The target is a transcriptional regulator from Pseudoalteromonas, or possibly one domain of it. Its site is a largely helical surface, with nonpolar side chains bordered by polar ones.

Target sequence: MDINLNNFEELALPILNKLAQNFPTFLGASALICEGENKKETDESKDVLSILQNQDLIFCNNQSCFQLTATGTKLFNCSVTKSLKHKIKDTAEKDASL

The starting design, a 78-residue minibinder: SPLSISKRALGRIYLRIIGDNYGIPRSIVDAVIEVLDEGEGSDEEVDEEIRAIVRRLSPVQRNAIITAARAIRKRLAA

In silico complex, binder last:
Amino acid sequence: MDINLNNFEELALPILNKLAQNFPTFLGASALICEGENKKETDESKDVLSILQNQDLIFCNNQSCFQLTATGTKLFNCSVTKSLKHKIKDTAEKDASL
Amino acid sequence: SPLSISKRALGRIYLRIIGDNYGIPRSIVDAVIEVLDEGEGSDEEVDEEIRAIVRRLSPVQRNAIITAARAIRKRLAA
């Protein structure tokens, strides 16, 4: 697939932002891809999903739903990424200390 | 929105995608990324550094990564 920086940014950013905003919830392709007016835009978004997965930024579970990988979370500002990881760690420590 | 993607991180990912698409060795892509990250000097000086790094690539490969690097530098300067 031939992709330029503008197309990558336009298609990849909404996908990555939606996964981050809903983390750790897995989201299906229908929730991540805006159904465009034409097949070309939809096919390009599906290609970008495959590219993001190939770059290990997202991964797909056995129900065809996606989540950010650890690498994918590093694309976001460091302070926000630490906050998400800290919340997950605090929950696990509370459970363990019972 | 409090969640925002770093422009530099996005640029690194884009360069790696271009490298994969054109069969450019990861070590060469990473060297170009380092030049962009350090980014001091004129556009001509940065271009000269990148051209030295990529000189052994095919013309198609060189054009792809130089074009991508210029787009990223312009994006970061805005």

The binder's opening loop initially lies against target Leu13, Leu16, Leu75 and Phe76. Its first helix covers target Phe8, and its fourth reaches target Leu5 and Glu9. Every structure and outcome here comes from computation, with nothing measured in an assay. Each round makes one or more replacements in the current lead, the best binder so far.

What does I5A do in the binder's opening loop? It underperforms in silico by a wide margin, and the starting design stays. Binder Ile5 rests against target Leu13, Leu16, Leu75 and Phe76, whereas the alanine variant cannot be placed reliably. A lone methyl group probably leaves too much of this nonpolar patch unfilled.

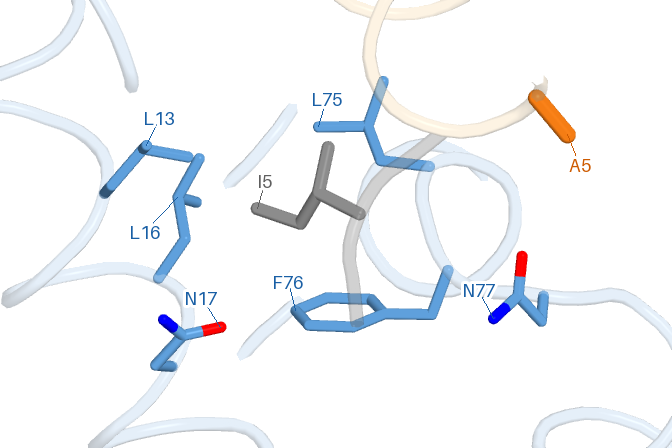
I5A on the earlier pose near target Leu13, Leu16, Leu75 and Phe76, with the old side chain gray, the new one orange and target residues blue. These views use one predicted model apiece and draw its polar contacts as dashes; only those that persist from model to model count as bonds in the text.

How does I13V fare in the first helix? It outperforms the starting design in silico and becomes the current lead. Binder Ile13 touches target Phe8, Leu57 and Leu75, while valine keeps only the first two. The lost contact does not explain the gain, though a smaller side chain may let the helix settle more comfortably.

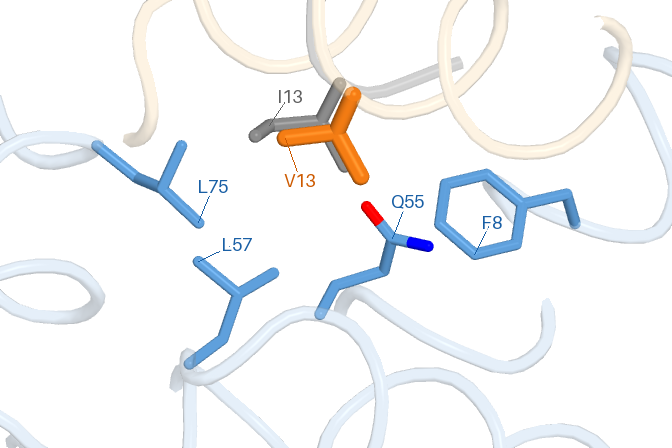
I13V beside target Phe8, Gln55, Leu57 and Leu75.

What follows from L10H/A71S/R75I? The variant falls far short in silico and is dropped. In the current lead, binder Leu10 meets target Phe8, Glu9 and Leu13, and binder Ala71 meets target Leu5. Binder Arg75 forms a salt bridge with target Glu9 and a hydrogen bond with target Asn6. The replacements make two nonpolar positions more polar and remove that charge pair. With no dependable pose, their effects cannot be separated.

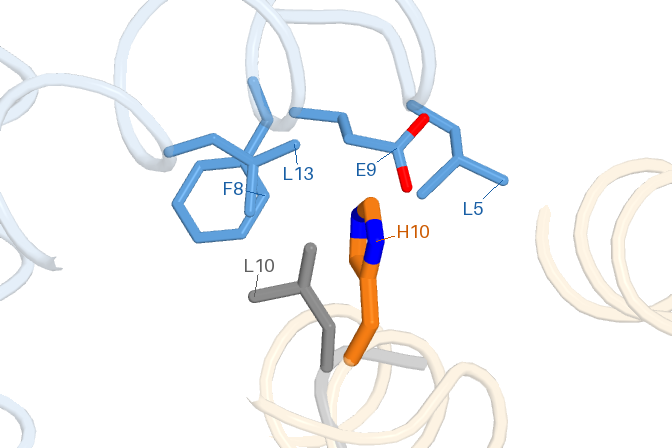
L10H on the earlier pose, with target Leu5, Phe8, Glu9 and Leu13.

Does the charge reversal E34R matter in the second helix? It performs about the same in silico and is not kept. Neither glutamate nor arginine at binder position 34 makes a lasting target contact, which probably explains the indifference.

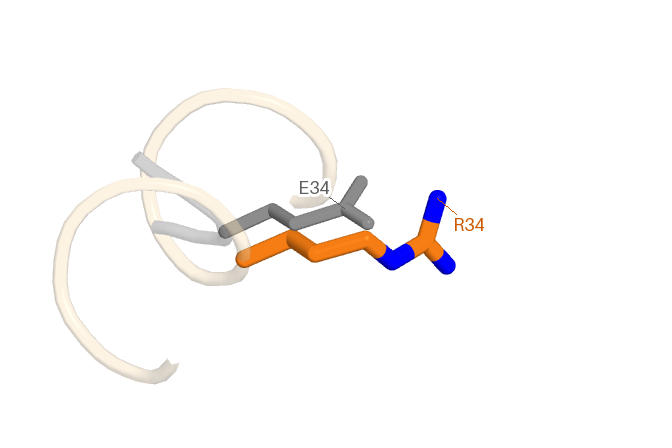
E34R, with no target residue close enough to draw.

What about I5M/L10F/I17V? This set outperforms the current lead in silico, and all three carry forward. Binder Met5 touches target Leu13, Leu16 and Phe76, as isoleucine does in that lead, and also reaches Leu75. Binder Phe10 adds target Ala12 to leucine's contacts, and binder Val17 retains target Phe8, Ile51 and Gln55. Binder Ile18 and Asn21 now meet target Ile3, although Asn21 loses its hydrogen bond to target Met1. Fuller nonpolar coverage is a plausible reason, but no single replacement can take the credit.

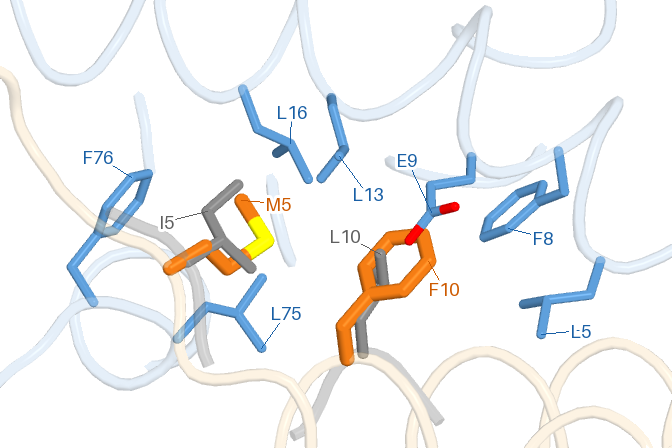
I5M and L10F among target Leu5, Phe8, Glu9, Leu13, Leu16, Leu75 and Phe76.

How does the opening loop respond to S4L? The variant roughly matches the current lead in silico, so serine stays. Binder Ser4 makes several hydrogen bonds with target Asn77. Leucine keeps the one between the two backbones and trades the others for packing against Asn77. The backbone pairing may matter more here than the side chain.

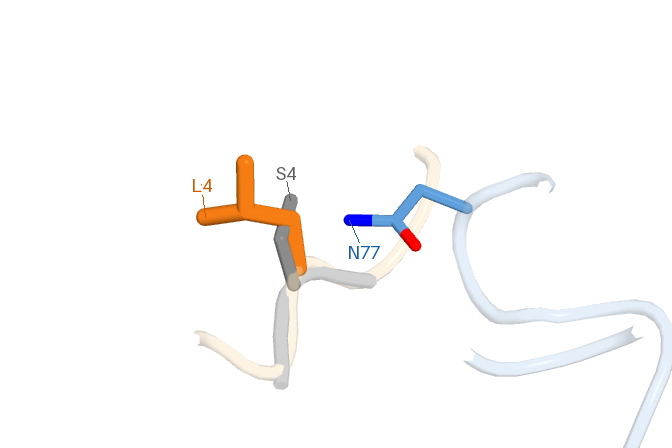
S4L next to target Asn77.

What happens with A71L/R75E in the fourth helix? The pair underperforms severely in silico and is discarded. Binder Ala71 and Arg75 both lie against target Leu5, with the arginine also engaging target Asn6 and Glu9. The variant's placement is uncertain. Glutamate could repel target Glu9, and leucine could crowd the space alanine occupies.

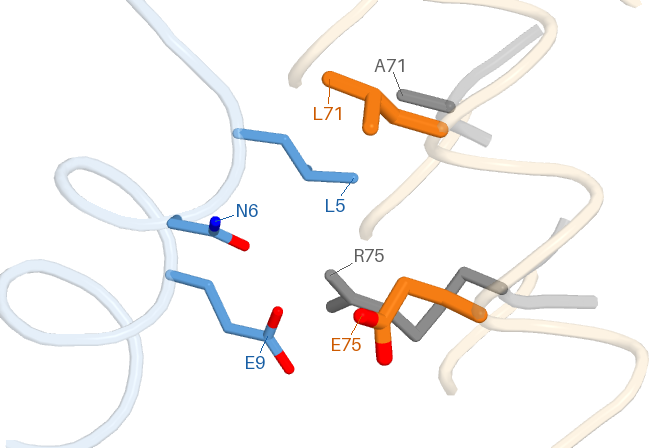
R75E and A71L near target Leu5, Asn6 and Glu9.

And N21Q/E34R? Together they outperform the current lead in silico, and both are retained. Binder Gln21 lies against target Ile3 as asparagine does, binder Arg34 has no stable partner, and binder Tyr14 loses a hydrogen bond to the backbone of target Ile3. Since E34R alone changes little, the longer glutamine is the likelier contributor, but the contacts do not show why.

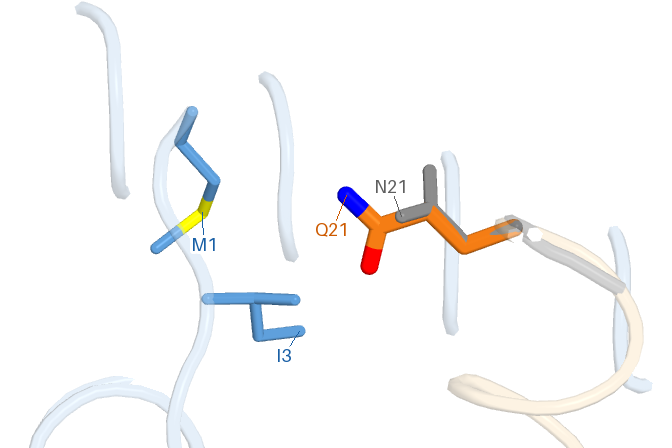
N21Q beside target Met1 and Ile3.

Where does L3N/F10E/Q21D leave the design? It lands far behind in silico and is set aside. In the current lead, binder Leu3 touches target Asn17, Ala20 and Gln21; binder Phe10 covers target Phe8, Glu9, Ala12 and Leu13; and binder Gln21 meets target Ile3. No trustworthy arrangement emerges for the variant. Burying glutamate among nonpolar groups and beside target Glu9 is probably costly, though the other replacements may contribute.

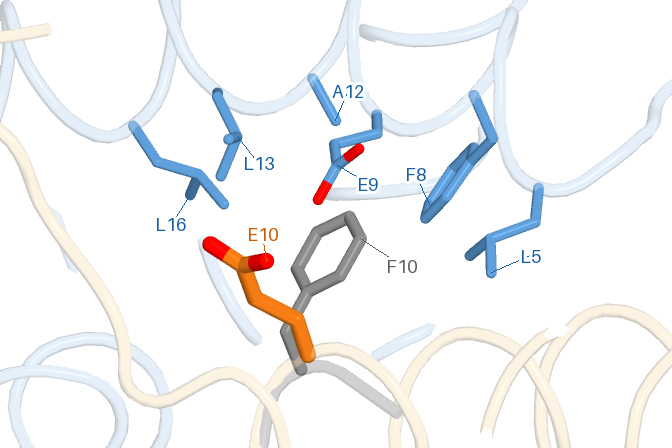
F10E on the earlier pose, with target Leu5, Phe8, Glu9, Ala12, Leu13 and Leu16.

What is the effect of V13I/Y14L/R75E? It underperforms heavily in silico, leaving the current lead in place. Binder Val13 sits against target Phe8 and Leu57. Binder Tyr14 covers target Asn4, Leu5 and Phe8 and hydrogen bonds to the Leu5 backbone, which a leucine side chain cannot do. The variant also undoes an earlier gain and puts an acid at the position facing target Glu9. Its pose is unresolved, and all three changes are suspects.

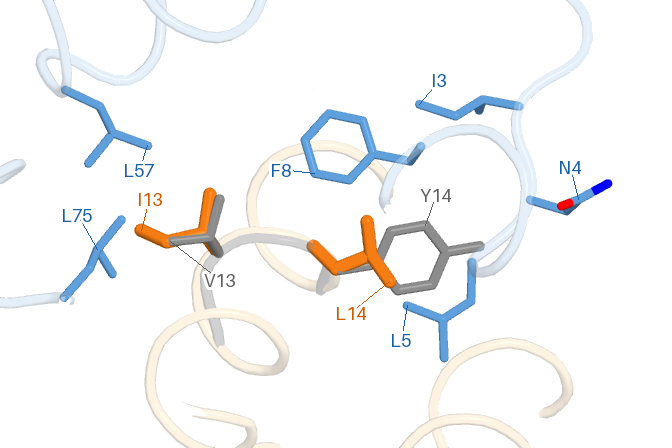
Y14L and V13I on the earlier pose, with target Ile3, Asn4, Leu5, Phe8, Leu57 and Leu75.

How does Y14N/I18S compare? It trails the current lead badly in silico and is not adopted. Binder Asn14 still touches target Leu5 and Phe8, but loses tyrosine's contact with target Asn4 and its hydrogen bond to the Leu5 backbone. Binder Ser18 gives up isoleucine's contact with target Ile3, and binder Ala71 and Arg75 lose target Leu5. Despite a few new contacts, these small polar residues seem to leave the beginning of the target chain poorly covered.

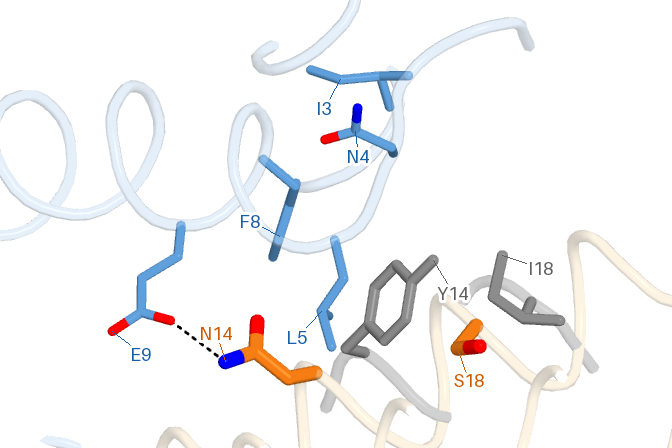
Y14N and I18S near target Ile3, Asn4, Leu5, Phe8 and Glu9.

What comes of S1D/F10L/V17T? The result is much poorer in silico, and none is kept. Binder position 1 has no lasting contact either way. In a shifted pose, binder Leu10 adds target Leu16 and Phe76 to phenylalanine's partners, while binder Thr17 keeps target Ile51 but exchanges Phe8 and Gln55 for Met1. Binder Met5 loses target Leu13, and binder Ser4 loses its backbone pairing with target Asn77. Leucine at position 10 is tolerated in earlier leads, so the polar threonine may be the greater problem.

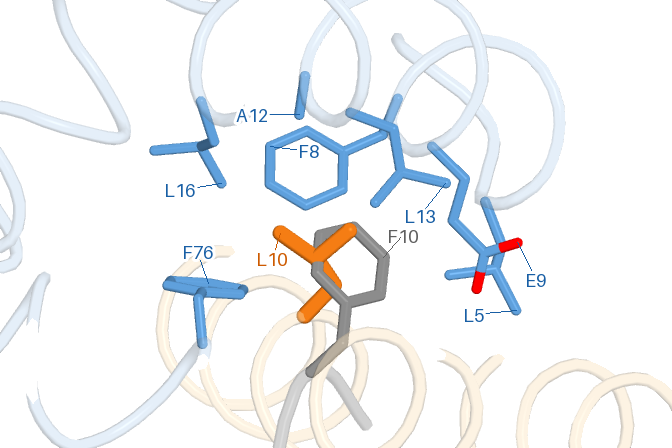
F10L among target Leu5, Phe8, Glu9, Ala12, Leu13, Leu16 and Phe76.

What does D20I/D37E bring? This pair outperforms the current lead in silico and takes its place. Binder Asp20 hydrogen bonds to target Gln55, whereas isoleucine only brushes Gln55, Leu57, Thr71 and Leu75. Binder Glu37 grazes target Thr81, where aspartate has no regular partner.

The binder also shifts. Its Phe10 gains target Leu5, its Val13 gains target Phe76, and its Arg16 hydrogen bonds to the backbone of target Leu75. Meanwhile binder Met5 loses target Leu16, and binder Ser4 loses its backbone pairing with target Asn77. The benefit may come from this repositioning more than from either side chain's light contacts.

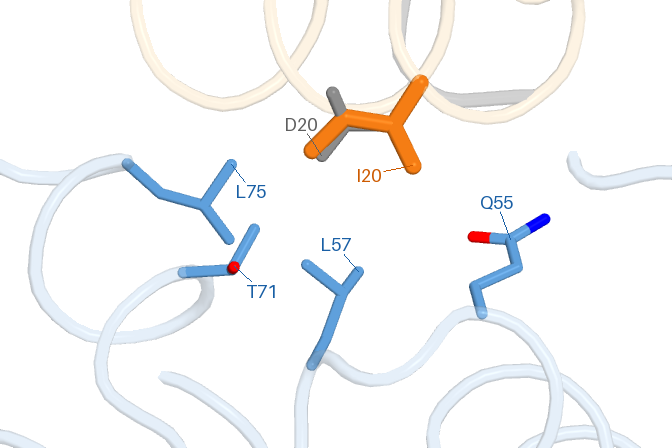
D20I near target Gln55, Leu57, Thr71 and Leu75, with the old binder laid onto the new pose.

How does the first helix take R12H/Y14M/I20L? The variant underperforms sharply in silico and is dropped. Binder His12 lacks arginine's contact with target Cys78. Binder Met14 keeps target Leu5 and Phe8 but loses Asn4 and the backbone hydrogen bond, and binder Leu20 grazes only target Gln55. The binder adopts a different pose, suggesting that one or more of the original side chains helps orient it.

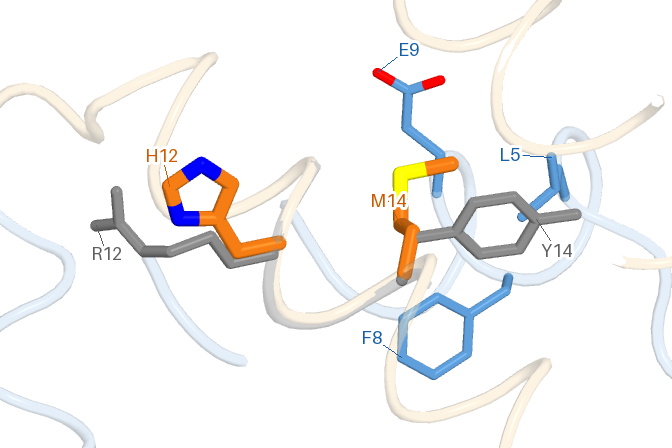
Y14M and R12H with target Leu5, Phe8 and Glu9, the old binder laid onto the new pose.

What about M5I/E38D/R75Y? In silico it ranks far below the current lead, which stands. Binder Ile5 adds target Leu16, Leu75 and Phe76 to methionine's Leu13 contact, and binder position 38 stays unengaged. Binder Tyr75 touches target Leu5 and Glu9, replacing the salt bridge with a hydrogen bond. As the pose moves, binder Val13 loses target Leu75 and Phe76, and binder Arg16 loses its bond to the Leu75 backbone. Extra loop contacts apparently cannot offset these losses.

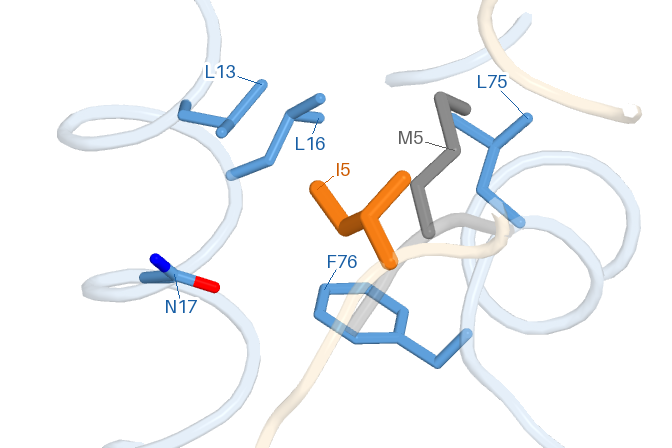
M5I near target Leu13, Leu16, Asn17, Leu75 and Phe76, with the old binder laid onto the new pose.

What does Y22L/R75K do? It underperforms greatly in silico and is not retained. Binder Tyr22 only skims target Asp2, while binder Arg75 pairs with target Glu9. The variant has no reliable placement even though lysine preserves the charge. Arginine's reach and broad hydrogen-bonding group may matter, or tyrosine may support the binder's own fold.

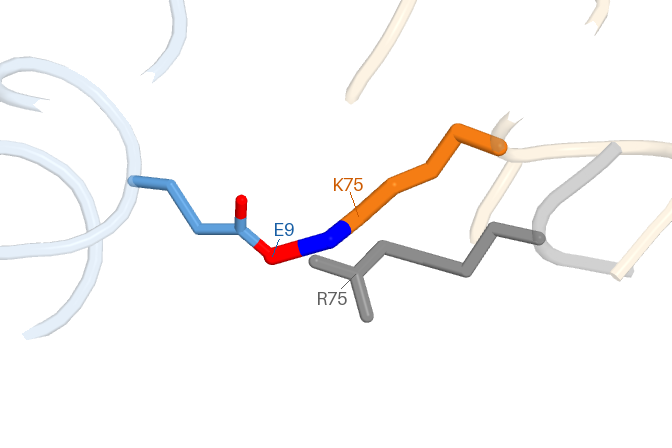
R75K beside target Glu9.

How does V13L/I33V/E37Q perform? It underperforms in silico, so the current lead is unchanged. Binder Leu13 touches the same target residues as valine: Phe8, Leu75 and Phe76. Binder position 33 has no persistent contact either way, binder Gln37 loses the faint touch on target Thr81, and binder Asp30 loses target Val80. Extra bulk at position 13 could be unhelpful, as with isoleucine, but the second helix's lost contacts are another explanation.

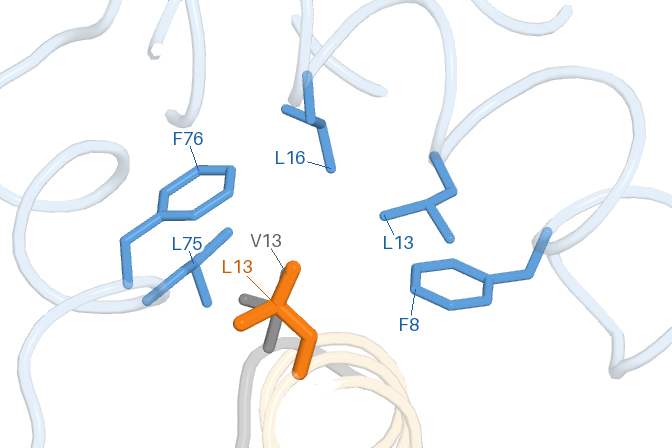
V13L among target Phe8, Leu13, Leu16, Leu75 and Phe76.

What results from R16E/E38K? The pair does far worse in silico and is discarded. Binder Arg16 hydrogen bonds to the backbones of target Leu75 and Asn77. Glutamate still touches Leu75 but cannot donate such bonds. The pose shifts, and binder Val17, Gln21 and Arg26 lose links to target Leu75, Gln55 and Lys74, respectively. Binder position 38 remains unengaged, making the loss of arginine the likelier cause.

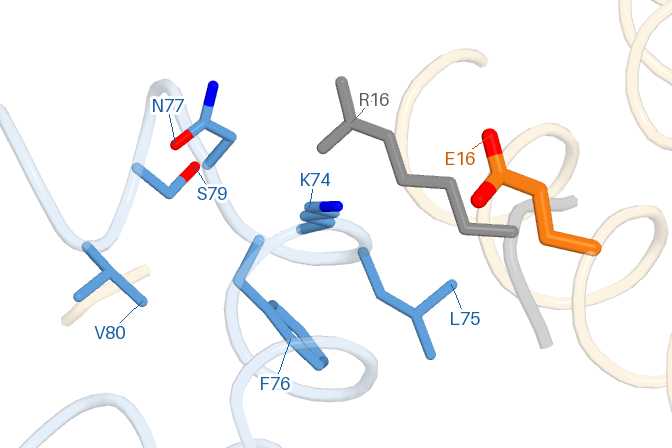
R16E near target Lys74, Leu75, Phe76, Asn77, Ser79 and Val80.

The best design overall carries I5M/L10F/I13V/I17V/D20I/N21Q/E34R/D37E. It far outperforms the starting design in silico, and its interface is predicted with confidence.

Its sequence: SPLSMSKRAFGRVYLRVIGIQYGIPRSIVDAVIRVLEEGEGSDEEVDEEIRAIVRRLSPVQRNAIITAARAIRKRLAA

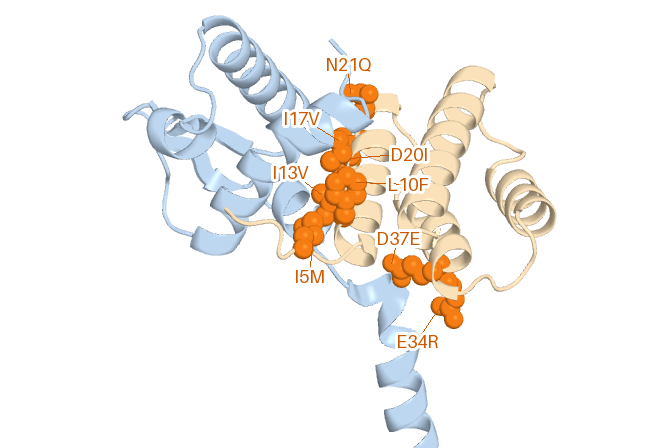
The final complex, with the target pale blue, the binder pale orange and side chains that differ from the start as orange spheres.

The predictions favor a nonpolar core on the binder: methionine at 5 against target Leu13, phenylalanine at 10 over target Leu5, Phe8 and Leu13, compact valine at 13 against target Phe8, Leu75 and Phe76, and valine at 17 against target Ile3 and Leu75. Binder Tyr14 supplies both packing and a hydrogen bond to the backbone of target Leu5.

Around that core, they favor long polar side chains. Binder Arg16 bonds to the backbones of target Leu75 and Asn77, binder Arg26 to that of target Lys74, and binder Gln21 to target Gln55 and the Ile3 backbone. Binder Arg75 pairs with target Glu9. The favored pose comes with binder Ile20 and Glu37, and brings binder Asp30 and Arg34 against target Val80.

The predictions disfavor alanine at binder position 5, polar residues at 10 or 17, extra bulk at 13, and giving up Tyr14, Arg16 or Arg75. Of these, only alanine at 5 and valine versus isoleucine at 13 are tested alone, so the rest remain inferences from combined replacements.